# Mutating a minibinder against a staphylococcal EIIA domain

The starting design was a 91-residue minibinder modelled against the EIIA type-1 domain of the glucose-specific PTS component EIICBA from Staphylococcus aureus. All structures and outcomes were computed, not measured.

Target sequence: DQVFSEKMMGDGIAIKPSQGEVRAPFNGKIQMIFPTKHAIGLVSDSGLELLIHIGLDTVKLNGEGFTLHVEEGQEVKQGDLLINFDLDYIRNHAKSDITPIIVTQ

Starting binder: ERIEKIKVVIERNGEPDAIVQLERTDVDEDNKTVTFTADVYDGNEPVTVTVEAEAVYNDDGEIDAKLKLGDKITVNINGEPVTAFVLRLIR

Here is the predicted structure of the unmutated complex.
């Protein structure tokens, strides 16, 4: 049996969005987009991997309120629009609009 | 070719809680499941994380796990079912 001595946990921050846009934080590539559109994974040109998870309990919205502007594998530059979301809808139908941004490497 | 490891984000109370990498540890051909497991510590407490995925045959005829990036899955943590999402499939 193997026993691991360390819990794997990504560093991260949480933000409270002021508007319904998710933009690329760096130059890189779209690594994955969750089927329900509430979360998106990116990898930077330098190999840093991030998961942006829009709101809390937003998987339950099943894509309602989210609009994609990119697709998996697409190269992006810092500032490119990735996802629009209806901030008022999120605030009214999800647990919270607090948005974790997690290093997933 | 076949998925050997997966990385998942464990979600508790609607929030991302932990990221765990699991290794393929078993295949049950009769029940058509592939099992991924990790043994980790949270401080001094040992924790076993287990995922059972549907088994499928891939194009090479190998038994593989039916998983995609972003899939919402159930992980078992010391007997307790918990929601997680697939972040990475490692072949």

The binder's strands laid Val9, Phe85 and Leu87 over a hydrophobic patch around target Phe34, Leu51 and Val59. Binder Glu11 hydrogen-bonded to target His53, while binder Glu15, Asp42 and Arg88 formed salt bridges with target Lys95, Lys7 and Glu49, respectively. Each trial mutated the working design, meaning the best binder so far.

## Trial 1: Pro16Ile, Ile19Phe, Leu87Phe

Pro16 lay against target His53, Pro100 and Ile102, Ile19 against target Met8 and Thr104, and Leu87 against target Phe34, Leu51 and Thr104. In this variant, the predicted hold was weaker. No reliable pose emerged, perhaps because the larger side chains crowded the interface.

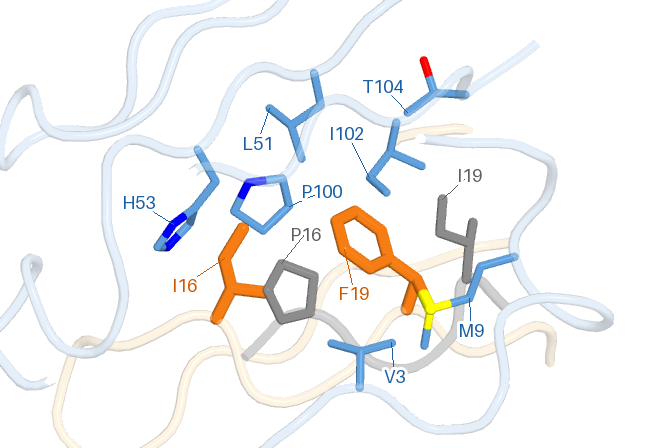
Ile19Phe and Pro16Ile near target His53, Ile102 and Thr104, with old side chains gray, new ones orange and target residues blue. In every panel, a dashed line is a polar contact in that particular model; the text counts only contacts that most of the models share.

## Trial 2: Gly14Val, Ile19Met

Loop Gly14 and strand Ile19 made backbone hydrogen bonds with target Asp57 and Met8, respectively. The mutations were expected to raise affinity and were kept. The binder shifted, losing both bonds and its Glu15 salt bridge, but Met19 settled against target Ile102 and Thr104, and binder Glu11 reached target Val59. Flexible methionine may have suited that surface, although neither mutation was tested alone.

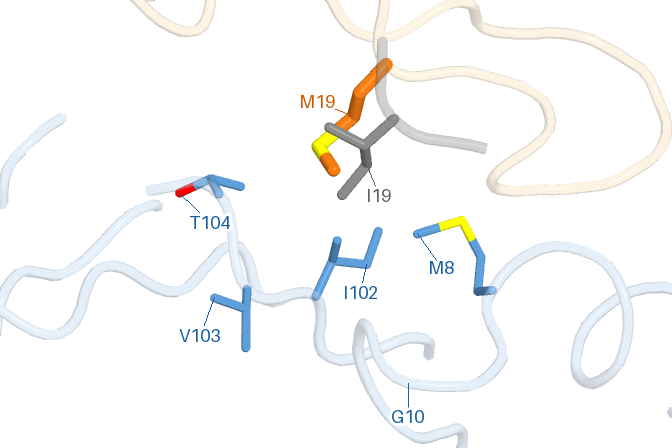
Ile19Met beside target Met8, Ile102 and Thr104.

## Trial 3: Tyr41Lys, Glu45Lys, Val56Glu

None of these strand residues steadily touched the target. Engineered into the working design, the mutations greatly loosened predicted binding. The pose became uncertain, and the contacts offered no explanation.

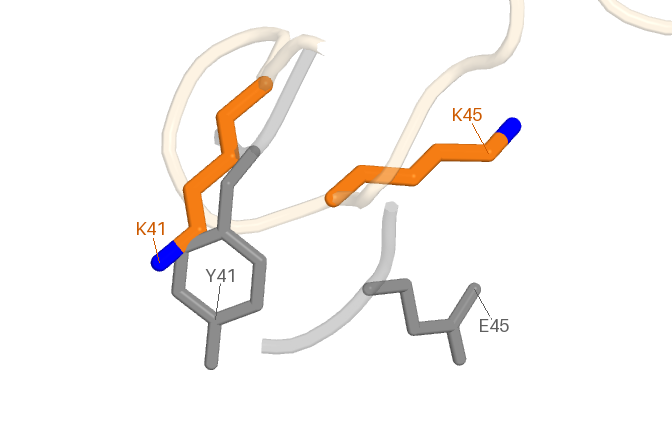
Tyr41Lys and Glu45Lys, with the old binder overlaid on the new pose and no target residue close enough to draw.

## Trial 4: Val14Ile, Leu87Met

Val14 had no regular partner, while Leu87 rested on target Phe34 and Leu51. Modelled binding was on par with the working design, which was retained. In a shifted pose, Ile14 met target His53 and Ile102, and Met87 added target Met32 and Thr104, so broader contact brought no evident advantage.

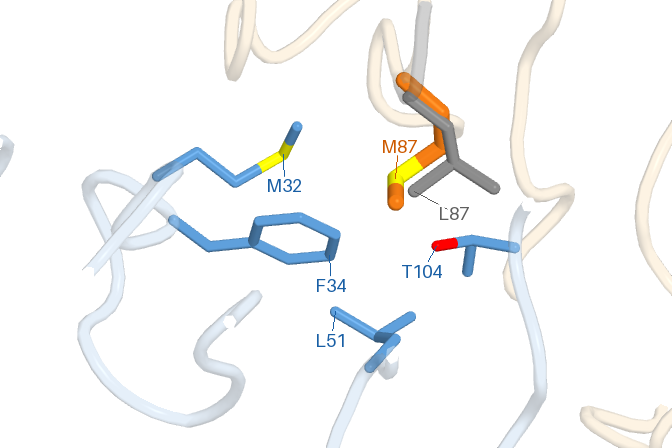
Leu87Met among target Met32, Phe34, Leu51 and Thr104.

## Trial 5: Glu11Tyr, Asn13Glu

In the loop, Glu11 hydrogen-bonded to target His38 and His53, and Asn13 grazed target Lys95. For predicted binding, the pair was highly detrimental. No dependable pose remained, possibly because a bulky phenol could not replace a carboxylate bridging two histidines.

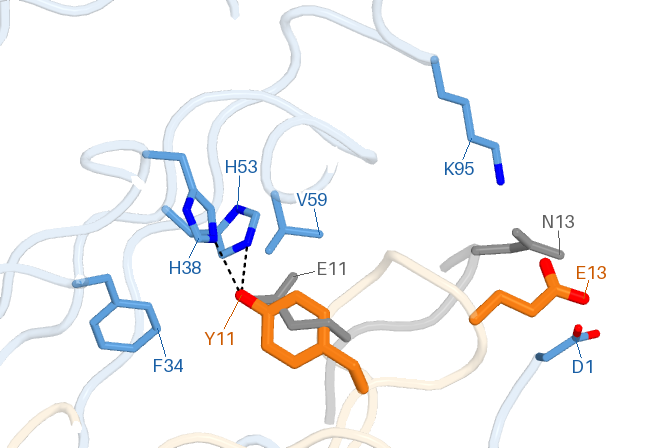
Glu11Tyr and Asn13Glu near target His38, His53 and Lys95.

## Trial 6: Met19Leu, Gly70Ala, Phe85Val

Met19 contacted target Ile102 and Thr104, Gly70 skimmed the surface around target Phe34, and Phe85 covered target Phe34, Pro35, His38 and Val59. These strand mutations were expected to weaken binding severely. The binder could not be placed reliably, with loss of the broad aromatic ring a plausible cause.

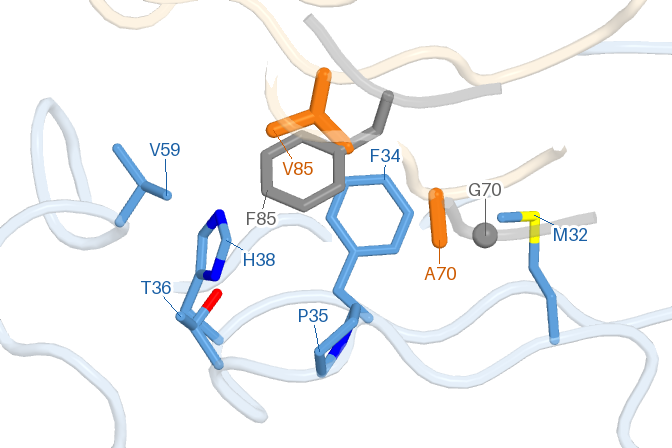
Phe85Val and Gly70Ala near target Phe34, Pro35 and His38.

## Trial 7: Val14Asp, Pro16Gln

Neither loop residue had a lasting target contact. The variant's computed hold was far weaker, and its pose was unresolved. Lost contacts could not explain this, though the loop's shape may have changed.

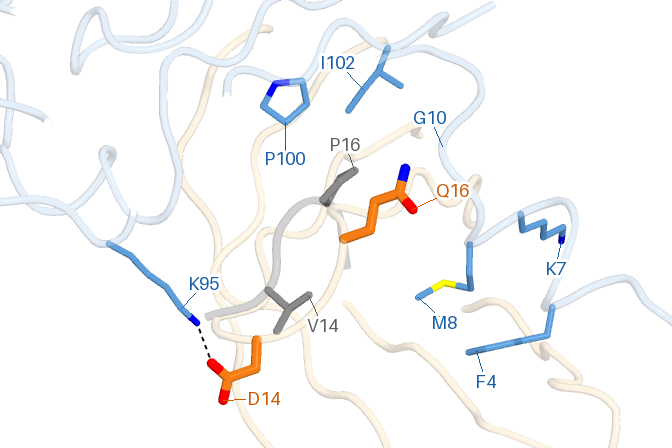
Val14Asp and Pro16Gln with target Phe4, Lys95 and Pro100.

## Trial 8: Val9Trp, Gly70Val, Phe85Thr

Val9 and Phe85 both pressed on target Phe34, which Gly70 only brushed. The mutations were expected to lower affinity sharply. No convincing pose formed; adding bulk at two positions while removing the Phe85 ring may have spoiled the fit.

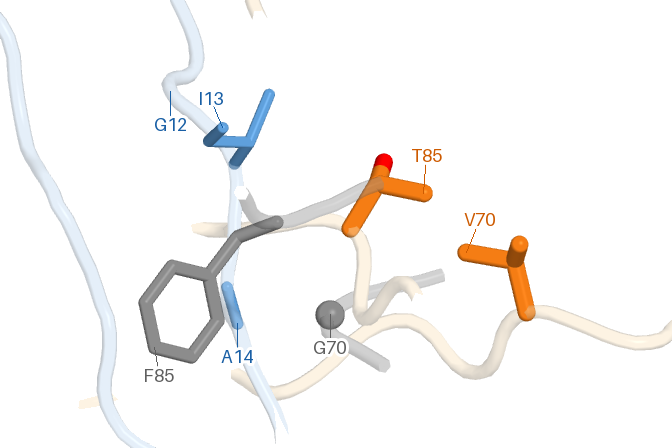
Phe85Thr and Gly70Val near target Gly12, Ile13 and Ala14, with the old binder overlaid on the new pose.

## Trial 9: Pro16Leu, Leu69Val

Pro16 lacked a steady partner, and Leu69, in another loop, grazed target Gln31 and Met32. Introducing the pair greatly loosened modelled binding and left the pose uncertain. Every variant lacking Pro16 had fared poorly, suggesting a structural role, although each carried other mutations.

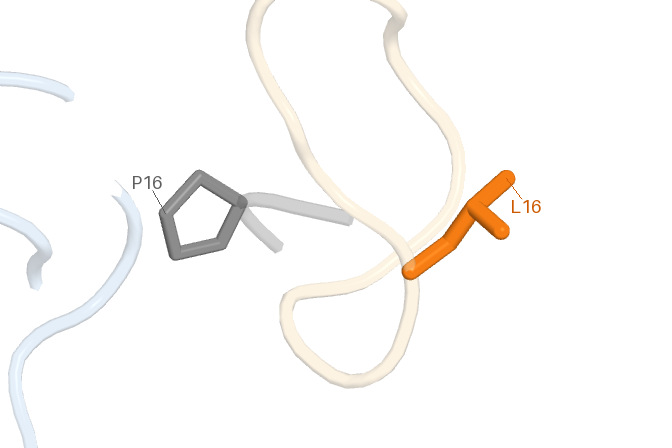
Pro16Leu, with the old binder overlaid on the new pose and no target residue within drawing range.

## Trial 10: Asn13Asp, Asp17Pro, Asp42Glu

Asn13 lightly touched target Lys95, while loop Asp17 and strand Asp42 made no consistent contact. Predicted binding was far better than that of the working design, and all three mutations were kept.

Asp13 formed a salt bridge with target Lys95 and lay against target Asp57. Pro17 nestled against target His53, Pro100 and Ile102, where binder Pro16 had originally sat, while Glu42 merely brushed target Phe4. Charge pairing and a rigid nonpolar ring probably helped, but their contributions were not separated.

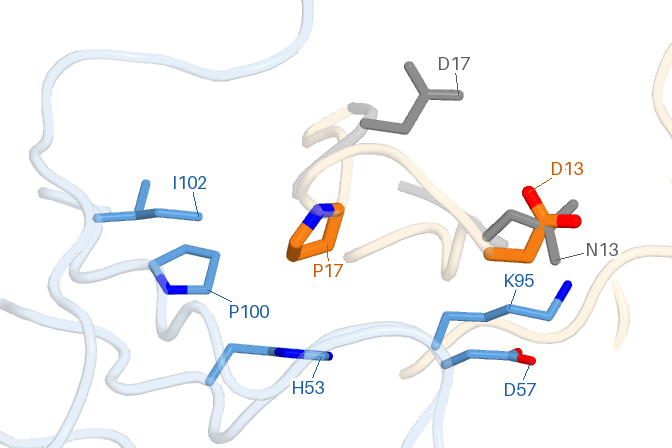
Asp17Pro and Asn13Asp near target His53, Lys95 and Pro100, with the old binder overlaid on the new pose.

## Trial 11: Glu11Thr, Gly70Asp, Val86Tyr

Glu11 bridged target His38 and His53, while Gly70 and Val86 skimmed target Pro35 and Met32, respectively. The combination was strongly detrimental to computed binding. No trustworthy pose emerged; threonine was probably too short to span the histidines, though the other mutations may have contributed.

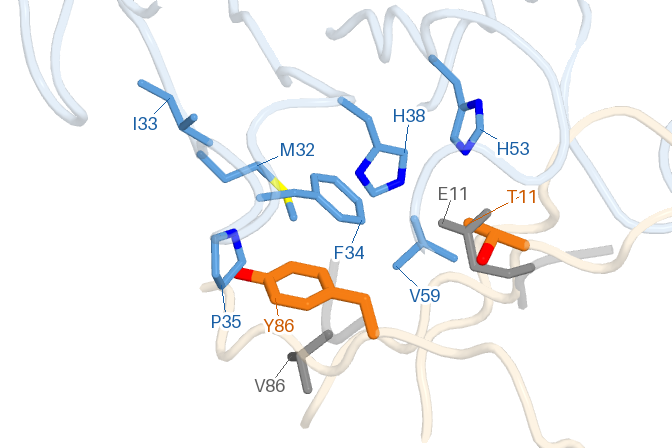
Glu11Thr and Val86Tyr near target Met32, His38 and His53.

## Trial 12: Pro17Asn, Gly43Ser, Phe85Gly

Pro17 and Phe85 occupied the patches around target Pro100 and Phe34, respectively, and loop Gly43 had no regular partner. The mutations were expected to weaken binding greatly. Asn17 hydrogen-bonded to target His53 but lost target Ile102, Gly85 scarcely reached target Phe34, and Ser43 stayed unengaged. The new bond apparently could not repay the lost nonpolar packing.

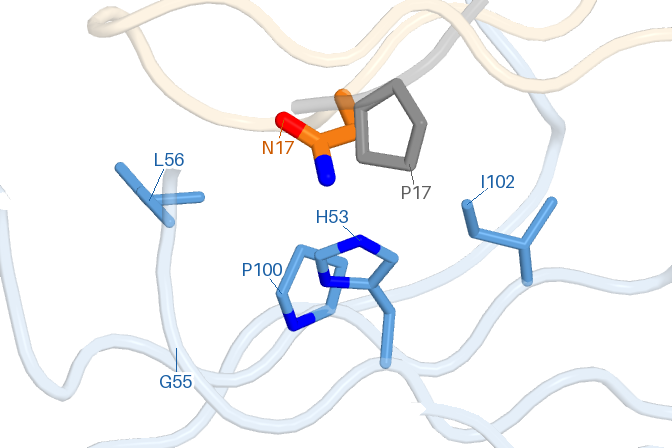
Pro17Asn beside target His53, Pro100 and Ile102.

## Trial 13: Asp13Glu, Leu87Thr

Asp13 paired with target Lys95, and Leu87 by then lay on target Met32 and Thr104. The variant's predicted hold was stronger, and both mutations were kept. Glu13 retained the salt bridge and also packed against that lysine, despite the nearby negative charge of target Asp57. Thr87 contacted target Met32 and Phe34. Glutamate's reach or threonine's compactness may have improved the fit.

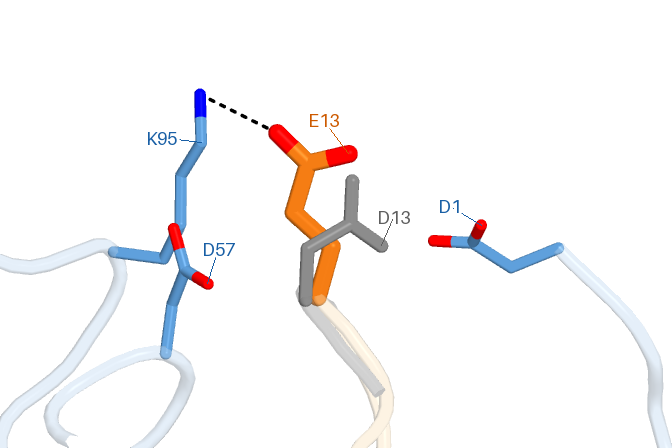
Asp13Glu beside target Asp57 and Lys95.

## Trial 14: Val86Leu, Arg88Gln

Val86 grazed target Met32, and Arg88, on the same strand, paired with target Glu49. The mutations were expected to lower affinity substantially. Leu86 remained marginal and Gln88 found no steady partner, pointing to the lost salt bridge as the likely cause.

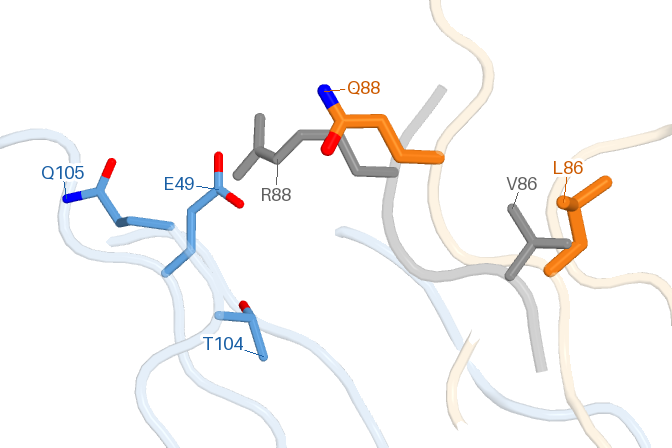
Arg88Gln and Val86Leu with target Glu49, Thr104 and Gln105.

## Trial 15: Glu15Ile, Pro17Tyr

Glu15 brushed target Leu56, while Pro17 sat against target His53, Pro100 and Ile102. Built into the working design, the pair loosened predicted binding drastically. The pose was unresolved, perhaps because tyrosine lacked proline's small size and backbone restraint.

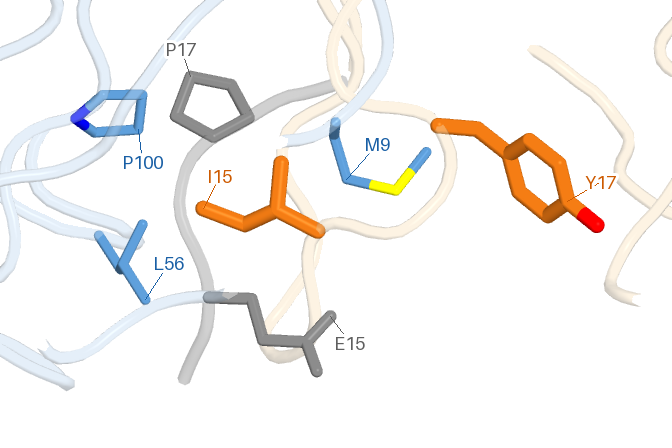
Pro17Tyr and Glu15Ile near target Met9, Leu56 and Pro100, with the old binder overlaid on the new pose.

## Trial 16: Arg12Met, Arg88Thr

Loop Arg12 skimmed target Phe4 and Asp57, and Arg88 bridged to target Glu49. Modelled binding was worse than that of the working design. The binder shifted, leaving Met12 and Thr88 just touching target Asp57 and Thr104, respectively. The missing charge pair was again a plausible reason.

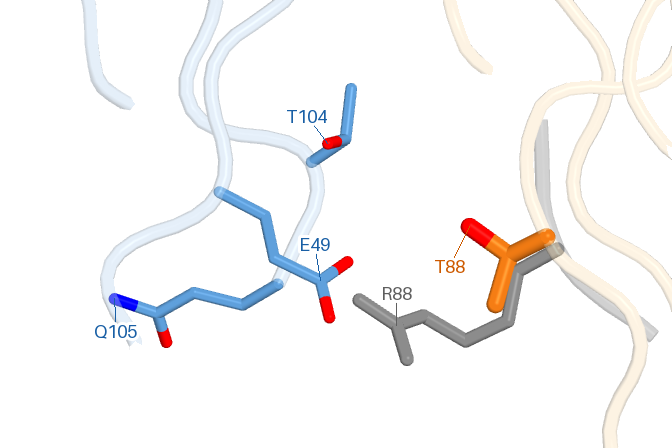
Arg88Thr near target Glu49, Thr104 and Gln105.

## Trial 17: Tyr41Lys, Thr87Leu, Arg88Glu

Tyr41 grazed target Ser5 and Met8, Thr87 contacted target Met32 and Phe34, and Arg88 paired with target Glu49. For predicted binding, the set was highly detrimental, and no reliable pose emerged. Leucine had been tolerated earlier, so repulsion between binder Glu88 and target Glu49 seemed a likelier cause, though Tyr41Lys could not be excluded.

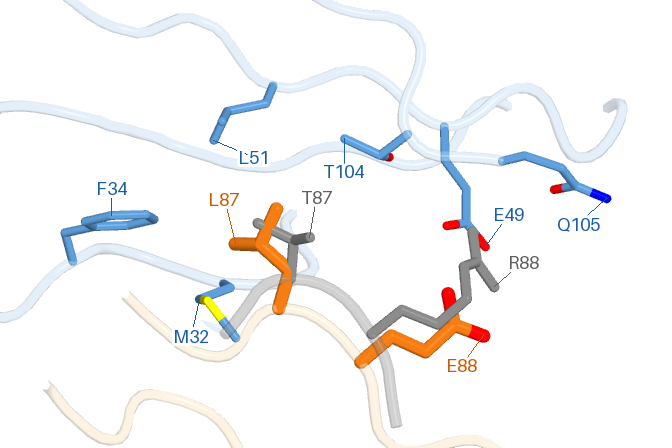
Thr87Leu and Arg88Glu near target Met32, Phe34 and Glu49.

## Trial 18: Val9Leu, Met19Ile, Lys72Gln

Val9 rested on target Leu51 and Met19 on target Thr104, while Lys72 brushed target Pro35 and Thr36. The mutations were expected to leave binding about the same and were not kept. Leu9 met target Phe34 and His53, Ile19 made a backbone hydrogen bond with target Met8, and Gln72 stayed peripheral. Binder Glu13 exchanged target Lys95 for Lys60, and gains and losses apparently balanced.

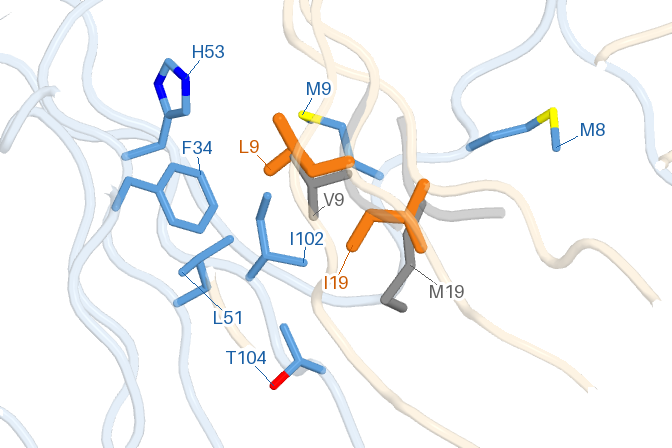
Met19Ile and Val9Leu near target Met8, Phe34 and His53.

## The final design

The best design came from trial 13 and differed from the start by Asn13Glu, Gly14Val, Asp17Pro, Ile19Met, Asp42Glu and Leu87Thr. Its predicted binding was far better than the starting design's, with moderate confidence in the interface.

Final binder: ERIEKIKVVIEREVEPPAMVQLERTDVDEDNKTVTFTADVYEGNEPVTVTVEAEAVYNDDGEIDAKLKLGDKITVNINGEPVTAFVTRLIR

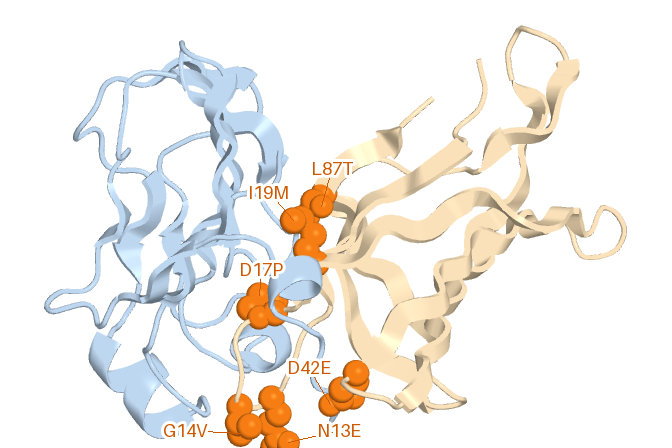
The final complex, with the target pale blue, the binder pale orange and side chains differing from the start as orange spheres.

## What the target wants from a binder

The predictions favored nonpolar packing flanked by matched polar groups. The packing came from an aromatic ring at binder position 85, over target Phe34, Pro35, His38 and Val59, and a proline at binder position 17, against target His53, Pro100 and Ile102. The polar anchors were binder Glu11 for target His38 and His53, an acidic binder residue 13 for target Lys95, and binder Arg88 for target Glu49.

Binder positions 9, 19 and 87 accepted several aliphatic side chains, and position 87 also took threonine. The predictions disfavored variants that put large aromatics at those positions, shrank binder Phe85, replaced binder Glu11, Pro16 or Pro17, or removed the positive charge at binder position 88. Because mutations always came in groups, these individual preferences remained inferences.